Client: How does a nanobody hold a site where leucines and aromatic rings lie among acidic side chains? My target is the phage transcriptional regulator AlpA from Catenulispora.

Target sequence: MPPRHVPIRSIRSSADDSLLSIPQVITELGISRATFYRWRSLRKGPASLRLPNGSIRIRRSDLDAFLTACEEPRH

Starting nanobody: QVQLQESGGGLVQAGGSLRLSCAASGNSISNYYMGWYRQAPGKEREFVAGIGRGNTSYADSVKGRFTISRDNAKNTVYLQMNSLKPEDTAVYYCAAFDLGPLVSYWGQGTQVTVSS

Modelled complex:
Amino acid sequence: MPPRHVPIRSIRSSADDSLLSIPQVITELGISRATFYRWRSLRKGPASLRLPNGSIRIRRSDLDAFLTACEEPRH
Amino acid sequence: QVQLQESGGGLVQAGGSLRLSCAASGNSISNYYMGWYRQAPGKEREFVAGIGRGNTSYADSVKGRFTISRDNAKNTVYLQMNSLKPEDTAVYYCAAFDLGPLVSYWGQGTQVTVSS
């Protein structure tokens, strides 16, 4: 069974940790905007950054951490 | 629930190619965000590639060399690995993420060994 893990990408690799917009995450994951914001209201979903202009961004590494932290249901 | 079985791993020389397959049963892969991960000895598991409803994403270390795809009719996800390097040596895992209940399903893994 694969363990939960922290992203291991080096921060020295400038290309490893792209910032994604909410529409980009929604499209990649194939979910609705409503689903994404419901995760946020339940304090679930990937960690995010708020830019000075108020926009929300999600680091690639945080999206990966969120996905790999999803529980395996077979127990 | 879905069960995943990887295949296609093996020993290959640097510069060679392999195609991994992840056969799913118990549910359609169209219901999941699908991904490939890998874990080398002594290292943390890392993301390799992911595929949603037509969007793909890749780790920077594999862009241009690896291609993820899915065949919904065969209920199978593939990872085409070209220009293989010794640092690609790892156990490769297929994962399915059910983003409604936020649960994940994982295969047993397939070993890829790239010799110089």
């Amino acid at each position: 069974m694969p363990p939960r893990h922290v992203p291991i990408r080096s921060i020295r690799s400038s290309a490893d940790d792209s910032l994604l917009s909410i529409p980009q995450v929604i499209t990649e994951l194939g979910i609705s905007r409503a689903t994404f914001y419901r995760w946020r209201s339940l304090r679930k979903g990937p960690a995010s950054l708020r830019l000075p202009n108020g926009s929300i961004r999600i680091r690639r590494s945080d999206l990966d951490a969120f996905l790999t932290a999803c529980e395996e249901p077979r127990h | 629930q879905v069960q995943l079985q990887e295949s296609g791993g093996g020993l290959v020389q640097a510069g060679g190619s392999l195609r991994l397959s992840c056969a799913a049963s118990g549910n359609s892969i169209s219901n999941y965000y699908m991904g490939w991960y890998r874990q080398a000895p002594g290292k943390e598991r890392e993301f390799v590639a992911g595929i949603g409803r037509g969007n793909t994403s890749y780790a920077d270390s594999v862009k241009g060399r690896f291609t993820i795809s899915r065949d919904n009719a065969k209920n199978t996800v593939y990872l085409q690995m070209n220009s293989l390097k010794p640092e690609d040596t790892a156990v490769y895992y297929c994962a399915a993420f059910d983003l409604g209940p936020l649960v994940s399903y994982w295969g047993q893994g397939t070993q890829v060994t790239v010799s110089s």

Consultant: It has to cover the nonpolar surface while leaving the carboxylates water or a polar partner. The structures and outcomes here are all computed predictions, plausible but unconfirmed by measurement. Numbering runs sequentially along each chain, not by an antibody scheme.

At the start, the binder's CDR1 and CDR2 meet the target around Glu28. CDR3 reaches across target Leu29, Trp39 and Leu67 to the loop from Cys70 to Pro73. Each design is compared with the parent sequence, meaning the best one so far.

Client: Would Phe97Glu outcompete the starting nanobody for the target?

Consultant: No, it is predicted to lose heavily. Phe97 in CDR3 rests against target Leu67, and with glutamate the complex has no reliable arrangement. A charge is probably a costly replacement for a ring on that nonpolar surface.

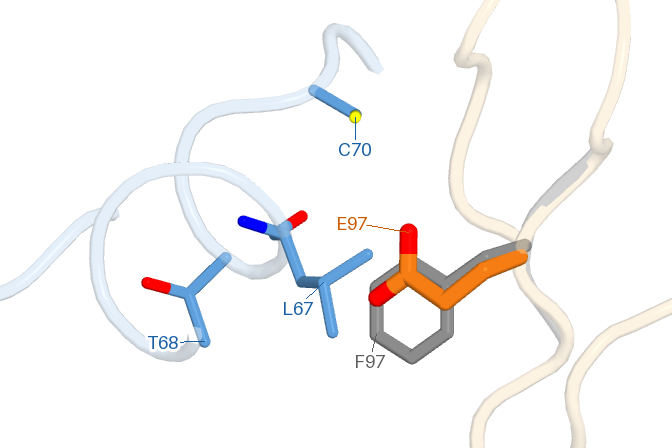
Phe97Glu is overlaid on the parent pose, with the old side chain gray, the new one orange, and target Leu67, Thr68 and Cys70 blue. The close-ups each come from a single predicted structure, whose polar contacts are dashed; a bond that most other predictions lack is treated as absent in the text.

Client: Predict the consequence of Ser57Gln for target engagement.

Consultant: Weaker engagement is expected. Ser57 in CDR2 touches and hydrogen-bonds to target Glu28, whereas the glutamine design cannot be placed with confidence. The longer side chain may not fit there.

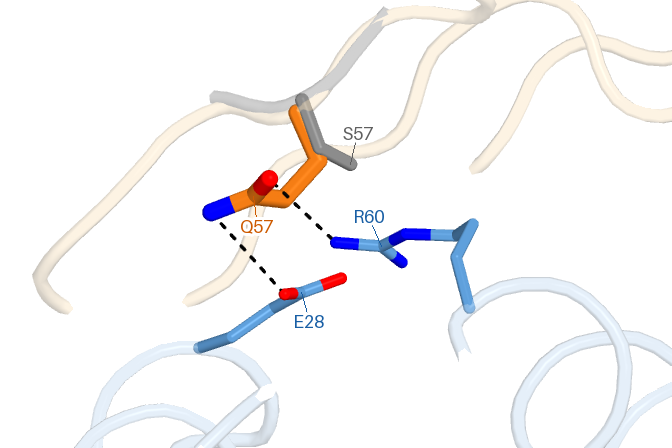
Ser57Gln is shown with target Glu28 and Arg60.

Client: Would ordering Val103Leu give me a better binder?

Consultant: Yes, a far better one by prediction, and it becomes the parent sequence. Valine at this CDR3 position touches target Pro73, while leucine also reaches Glu71. The extra carbon probably lets it cover more of the loop.

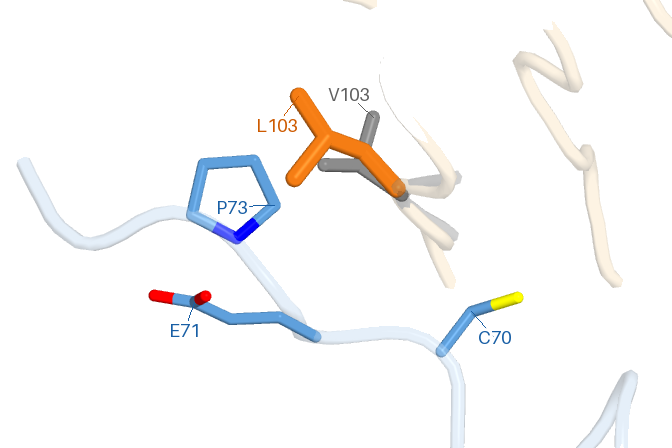
Val103Leu is shown with target Cys70, Glu71 and Pro73.

Client: Does Leu103Val with Ser104Ala weaken binding?

Consultant: Yes, predicted binding falls, so the parent sequence stays. Valine gives up the contact with target Glu71. Alanine loses serine's hydrogen bond to the backbone of target Cys70, but keeps the main-chain bond to Glu71. Undoing the leucine could explain the loss, although this pair does not separate the effects.

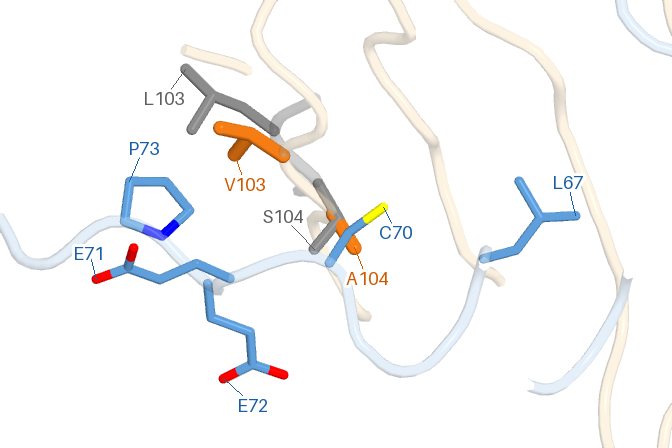
Leu103Val and Ser104Ala appear beside target Leu67 and Cys70 through Pro73.

Client: Would Gly54Val with Ser57Ala strengthen the binder's grip?

Consultant: Yes, the modelled grip strengthens, and both CDR2 substitutions carry forward. Position 54 has no lasting target contact before or after. Ala57 still lies against target Glu28 without serine's hydrogen bond. Given the glutamine result, small size may matter more than that bond, but neither substitution can take the credit alone.

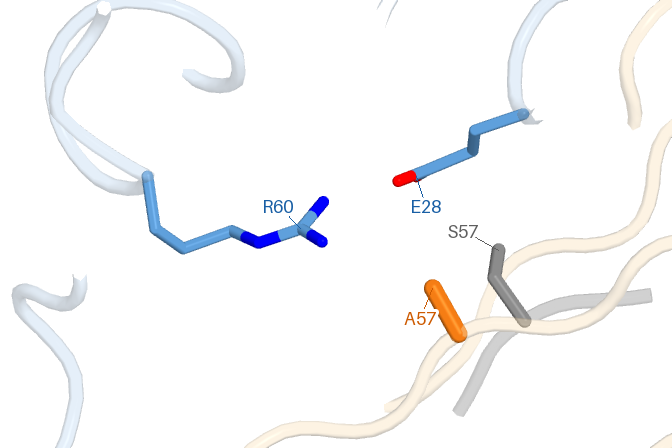
Ser57Ala is shown with target Glu28 and Arg60.

Client: Is Arg53Ile with Asn55Ala a gain or a loss for binding?

Consultant: A predicted gain, and both join the parent sequence. In CDR2, position 53 still only grazes target Gly30, and position 55 still rests on Thr27. These unchanged contacts do not explain the improvement or show which substitution supplies it.

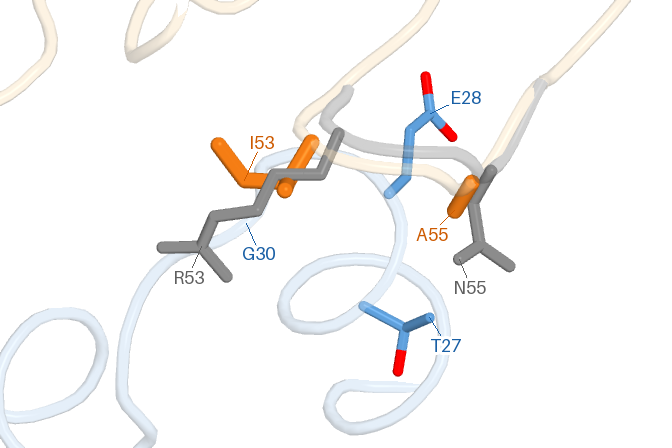
Arg53Ile and Asn55Ala appear with target Thr27, Glu28 and Gly30.

Client: Would Phe97Leu outcompete the parent sequence?

Consultant: No, it is expected to lose by a wide margin. Leucine keeps the contact with target Leu67 and adds Cys70. Elsewhere, binder Leu99 gains a backbone hydrogen bond to target Trp39, and binder Leu102 meets target Lys44. However, binder Tyr33 loses its hydrogen bond and packing with target Glu28, and binder Phe47 leaves target Arg60. The ring at 97 may seat the wider interface in a way leucine cannot.

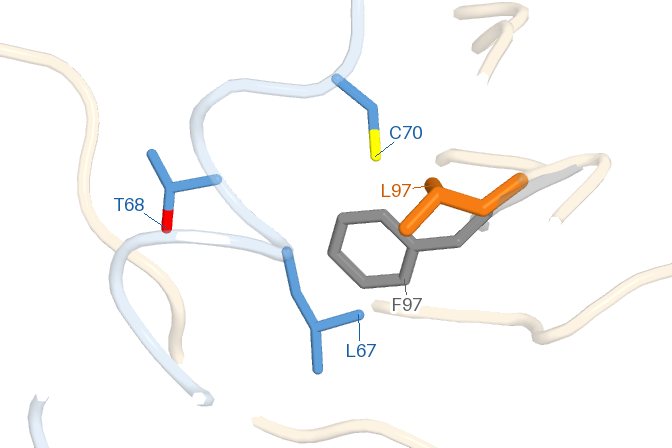
Phe97Leu is shown with target Leu67, Thr68 and Cys70.

Client: What would Ile53Lys with Phe97Asn do to target engagement?

Consultant: Much weaker engagement is predicted. Lysine skims target Gly30 just as isoleucine does, but asparagine hardly reaches target Leu67. Losing the ring is the likelier cause, given the other substitutions at 97, though lysine may contribute.

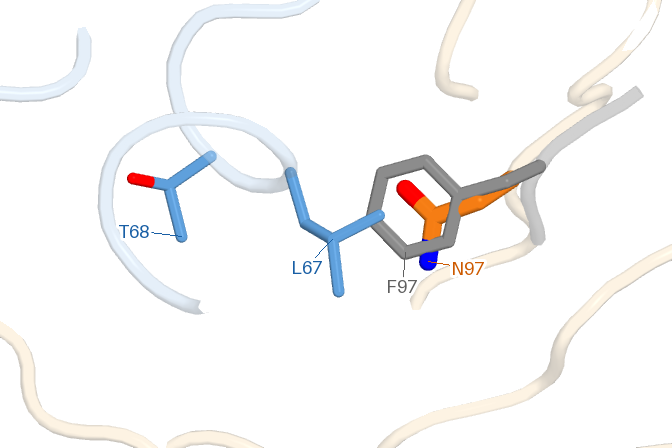
Phe97Asn is shown with target Leu67 and Thr68.

Client: Would ordering Met34Val with Ser104Ala get me a better binder?

Consultant: No, an equivalent one by prediction, so neither is kept. Position 34 in CDR1 makes no persistent target contact either way. Ala104 loses the side-chain bond to target Cys70 but still touches it and keeps its backbone bond to Glu71. Binder Leu102 loses its own backbone bond to target Glu71, with no evident net cost.

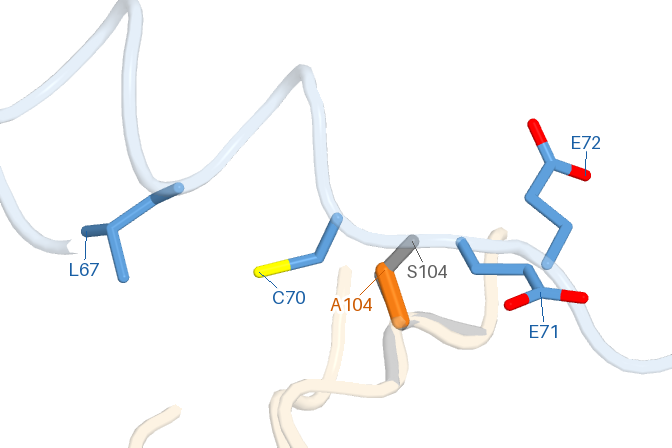
Ser104Ala is shown with target Leu67, Cys70, Glu71 and Glu72.

Client: Does Leu103Trp weaken binding?

Consultant: Yes, in the model it does. Tryptophan stays on target Pro73 but loses Glu71. Both the smaller valine and the bulkier tryptophan miss that contact, suggesting that leucine's shape suits this loop.

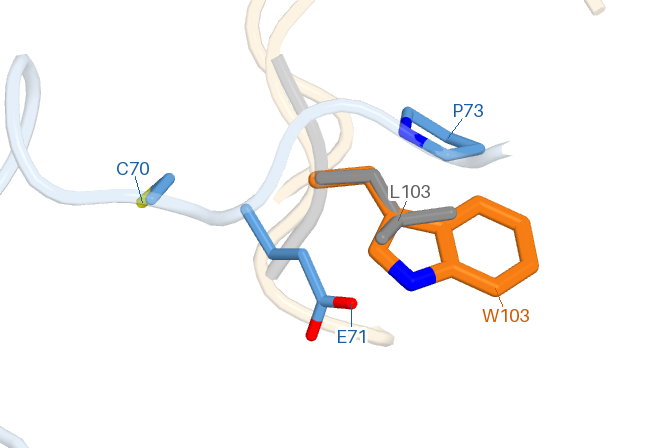
Leu103Trp is shown with target Cys70, Glu71 and Pro73.

Client: Would Ala55Pro tighten the grip?

Consultant: No, it loosens the predicted grip. Proline keeps the contact with target Thr27 and adds Glu28, but binder Ala57 comes off Glu28. The rigid ring may reshape CDR2 unfavorably.

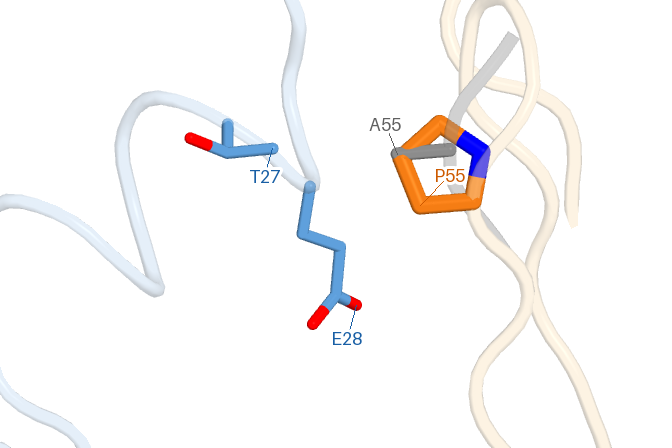
Ala55Pro is shown with target Thr27 and Glu28.

Client: In your view, is Tyr32Met a gain or a loss?

Consultant: Seemingly neither; the prediction is a wash, and tyrosine stays. Neither side chain at this CDR1 position holds a steady contact with the target, which probably explains the indifference.

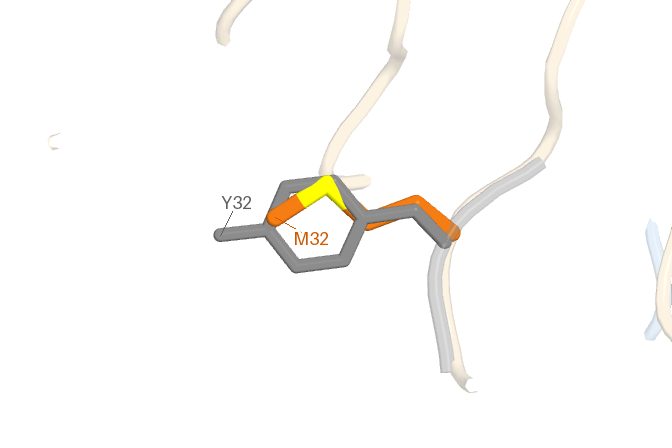
Tyr32Met is shown with no target residue near enough to draw.

Client: Would Ser104Pro outcompete the parent sequence?

Consultant: No, it is predicted to fall far behind. Serine bonds to target Cys70 through its hydroxyl and to Glu71 through its backbone, while the proline design finds no dependable binding position. Proline lacks a backbone NH and restricts the chain, so it probably disrupts the main-chain pairing that alanine preserves.

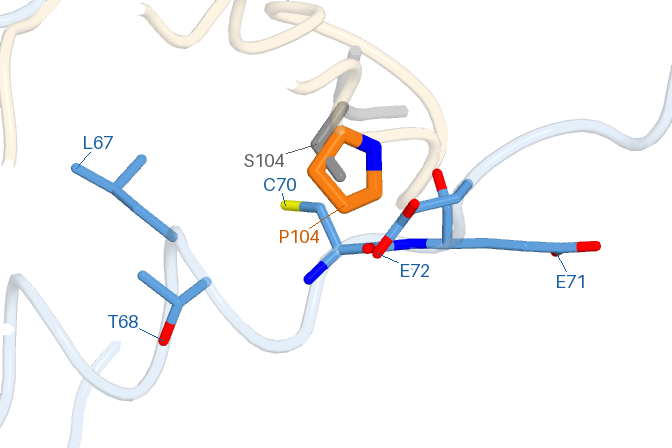
Ser104Pro is overlaid on the parent pose beside target Leu67, Thr68 and Cys70 through Glu72.

Client: Predict the effect of Tyr32Met with Ser104Ala on engagement.

Consultant: Essentially no change is expected, and the parent sequence stands. Position 32 remains without a stable contact. Ala104 again gives up the hydroxyl bond while touching target Cys70 and pairing with the Glu71 backbone, so the hydroxyl looks dispensable.

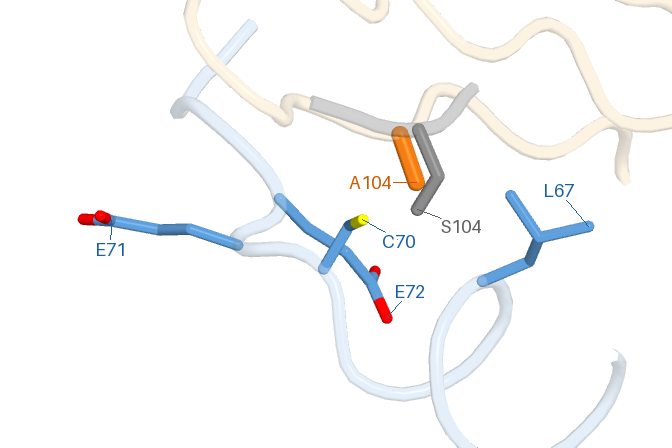
Ser104Ala appears beside target Leu67, Cys70, Glu71 and Glu72.

Client: Would ordering Tyr33Gln improve on the binder I have?

Consultant: No, it gives a far worse predicted binder. Tyr33 in CDR1 hydrogen-bonds to target Glu28 and lies against Glu28, Leu29 and Leu67. With glutamine, no convincing complex emerges. Glutamine can form hydrogen bonds, but presumably cannot replace the ring's cover over the leucines.

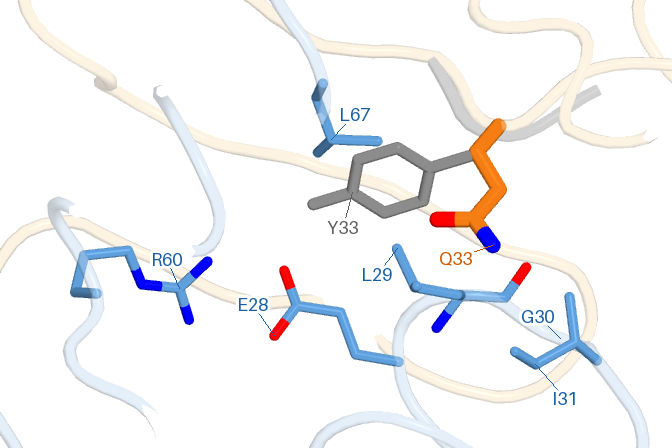
Tyr33Gln is overlaid on the parent pose near target Glu28 through Ile31, Arg60 and Leu67.

Client: Does Phe97Gly with Ser104Arg weaken binding?

Consultant: Yes, predicted binding drops sharply. Phe97 covers target Leu67 and Ser104 holds target Cys70 and Glu71, but the new design's placement is too uncertain to assign contacts. Removing the ring could account for this, though arginine may also crowd the loop.

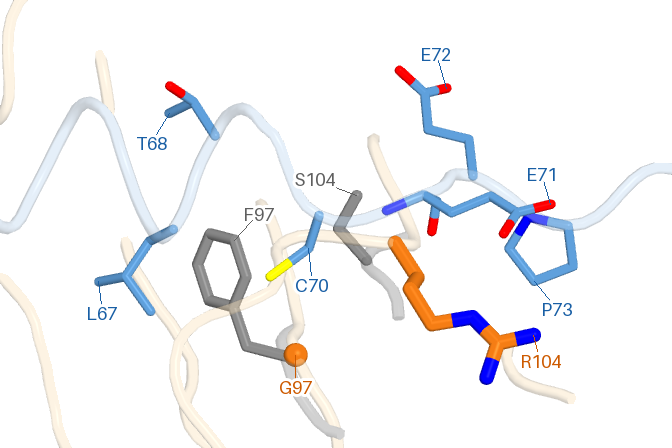
Phe97Gly and Ser104Arg are overlaid on the parent pose near target Leu67, Thr68 and Cys70 through Pro73.

Client: Would Ser28Thr in the binder strengthen its grip?

Consultant: No, computed binding stays roughly where it is, and serine remains. Neither residue at this CDR1 position consistently touches the target. Elsewhere, binder Asp60 comes against target Asp16, with no apparent benefit.

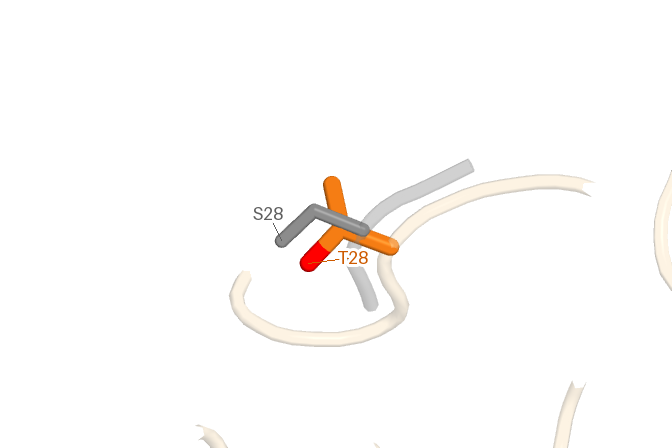
Ser28Thr is shown with no target residue close enough to draw.

Client: Which design is best overall?

Consultant: The one carrying Arg53Ile, Gly54Val, Asn55Ala, Ser57Ala and Val103Leu. It is predicted to bind far better than the starting nanobody, with a confidently modelled interface.

Final sequence: QVQLQESGGGLVQAGGSLRLSCAASGNSISNYYMGWYRQAPGKEREFVAGIGIVATAYADSVKGRFTISRDNAKNTVYLQMNSLKPEDTAVYYCAAFDLGPLLSYWGQGTQVTVSS

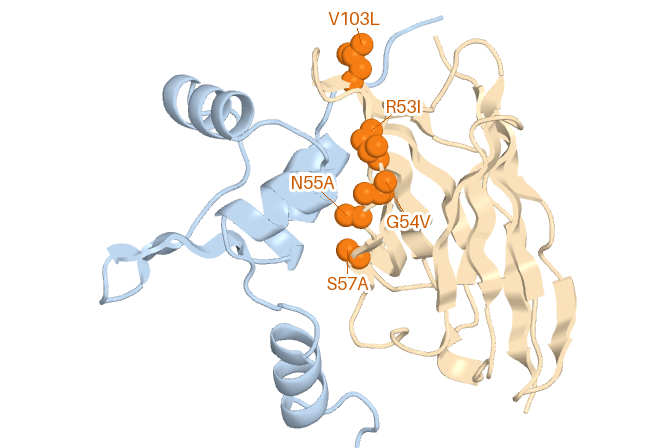
The final complex shows the target in pale blue and the binder in pale orange, with side chains that differ from the start as orange spheres.

Client: What does this target want from a binder?

Consultant: The predictions favor two aromatic anchors: binder Phe97 on target Leu67, and binder Tyr33 covering target Leu29 and Leu67 while bonding to Glu28. In CDR3, they favor leucine at 103, spanning target Glu71 and Pro73, and serine or alanine at 104, whose backbone pairs with Glu71. Binder Leu99 and Leu102 cover the patch around target Trp39, though no substitution tests them.

In CDR2, they favor small alanines at 55 and 57, facing target Thr27 and Glu28. These arrive together with Ile53 and Val54, so the individual contributions remain unknown.

They argue against replacing either aromatic anchor with a smaller or polar residue, and against proline at 55 or 104, glutamine at 57, and valine or tryptophan at 103. The designs altering binder positions 28, 32 and 34 offer no predicted gain.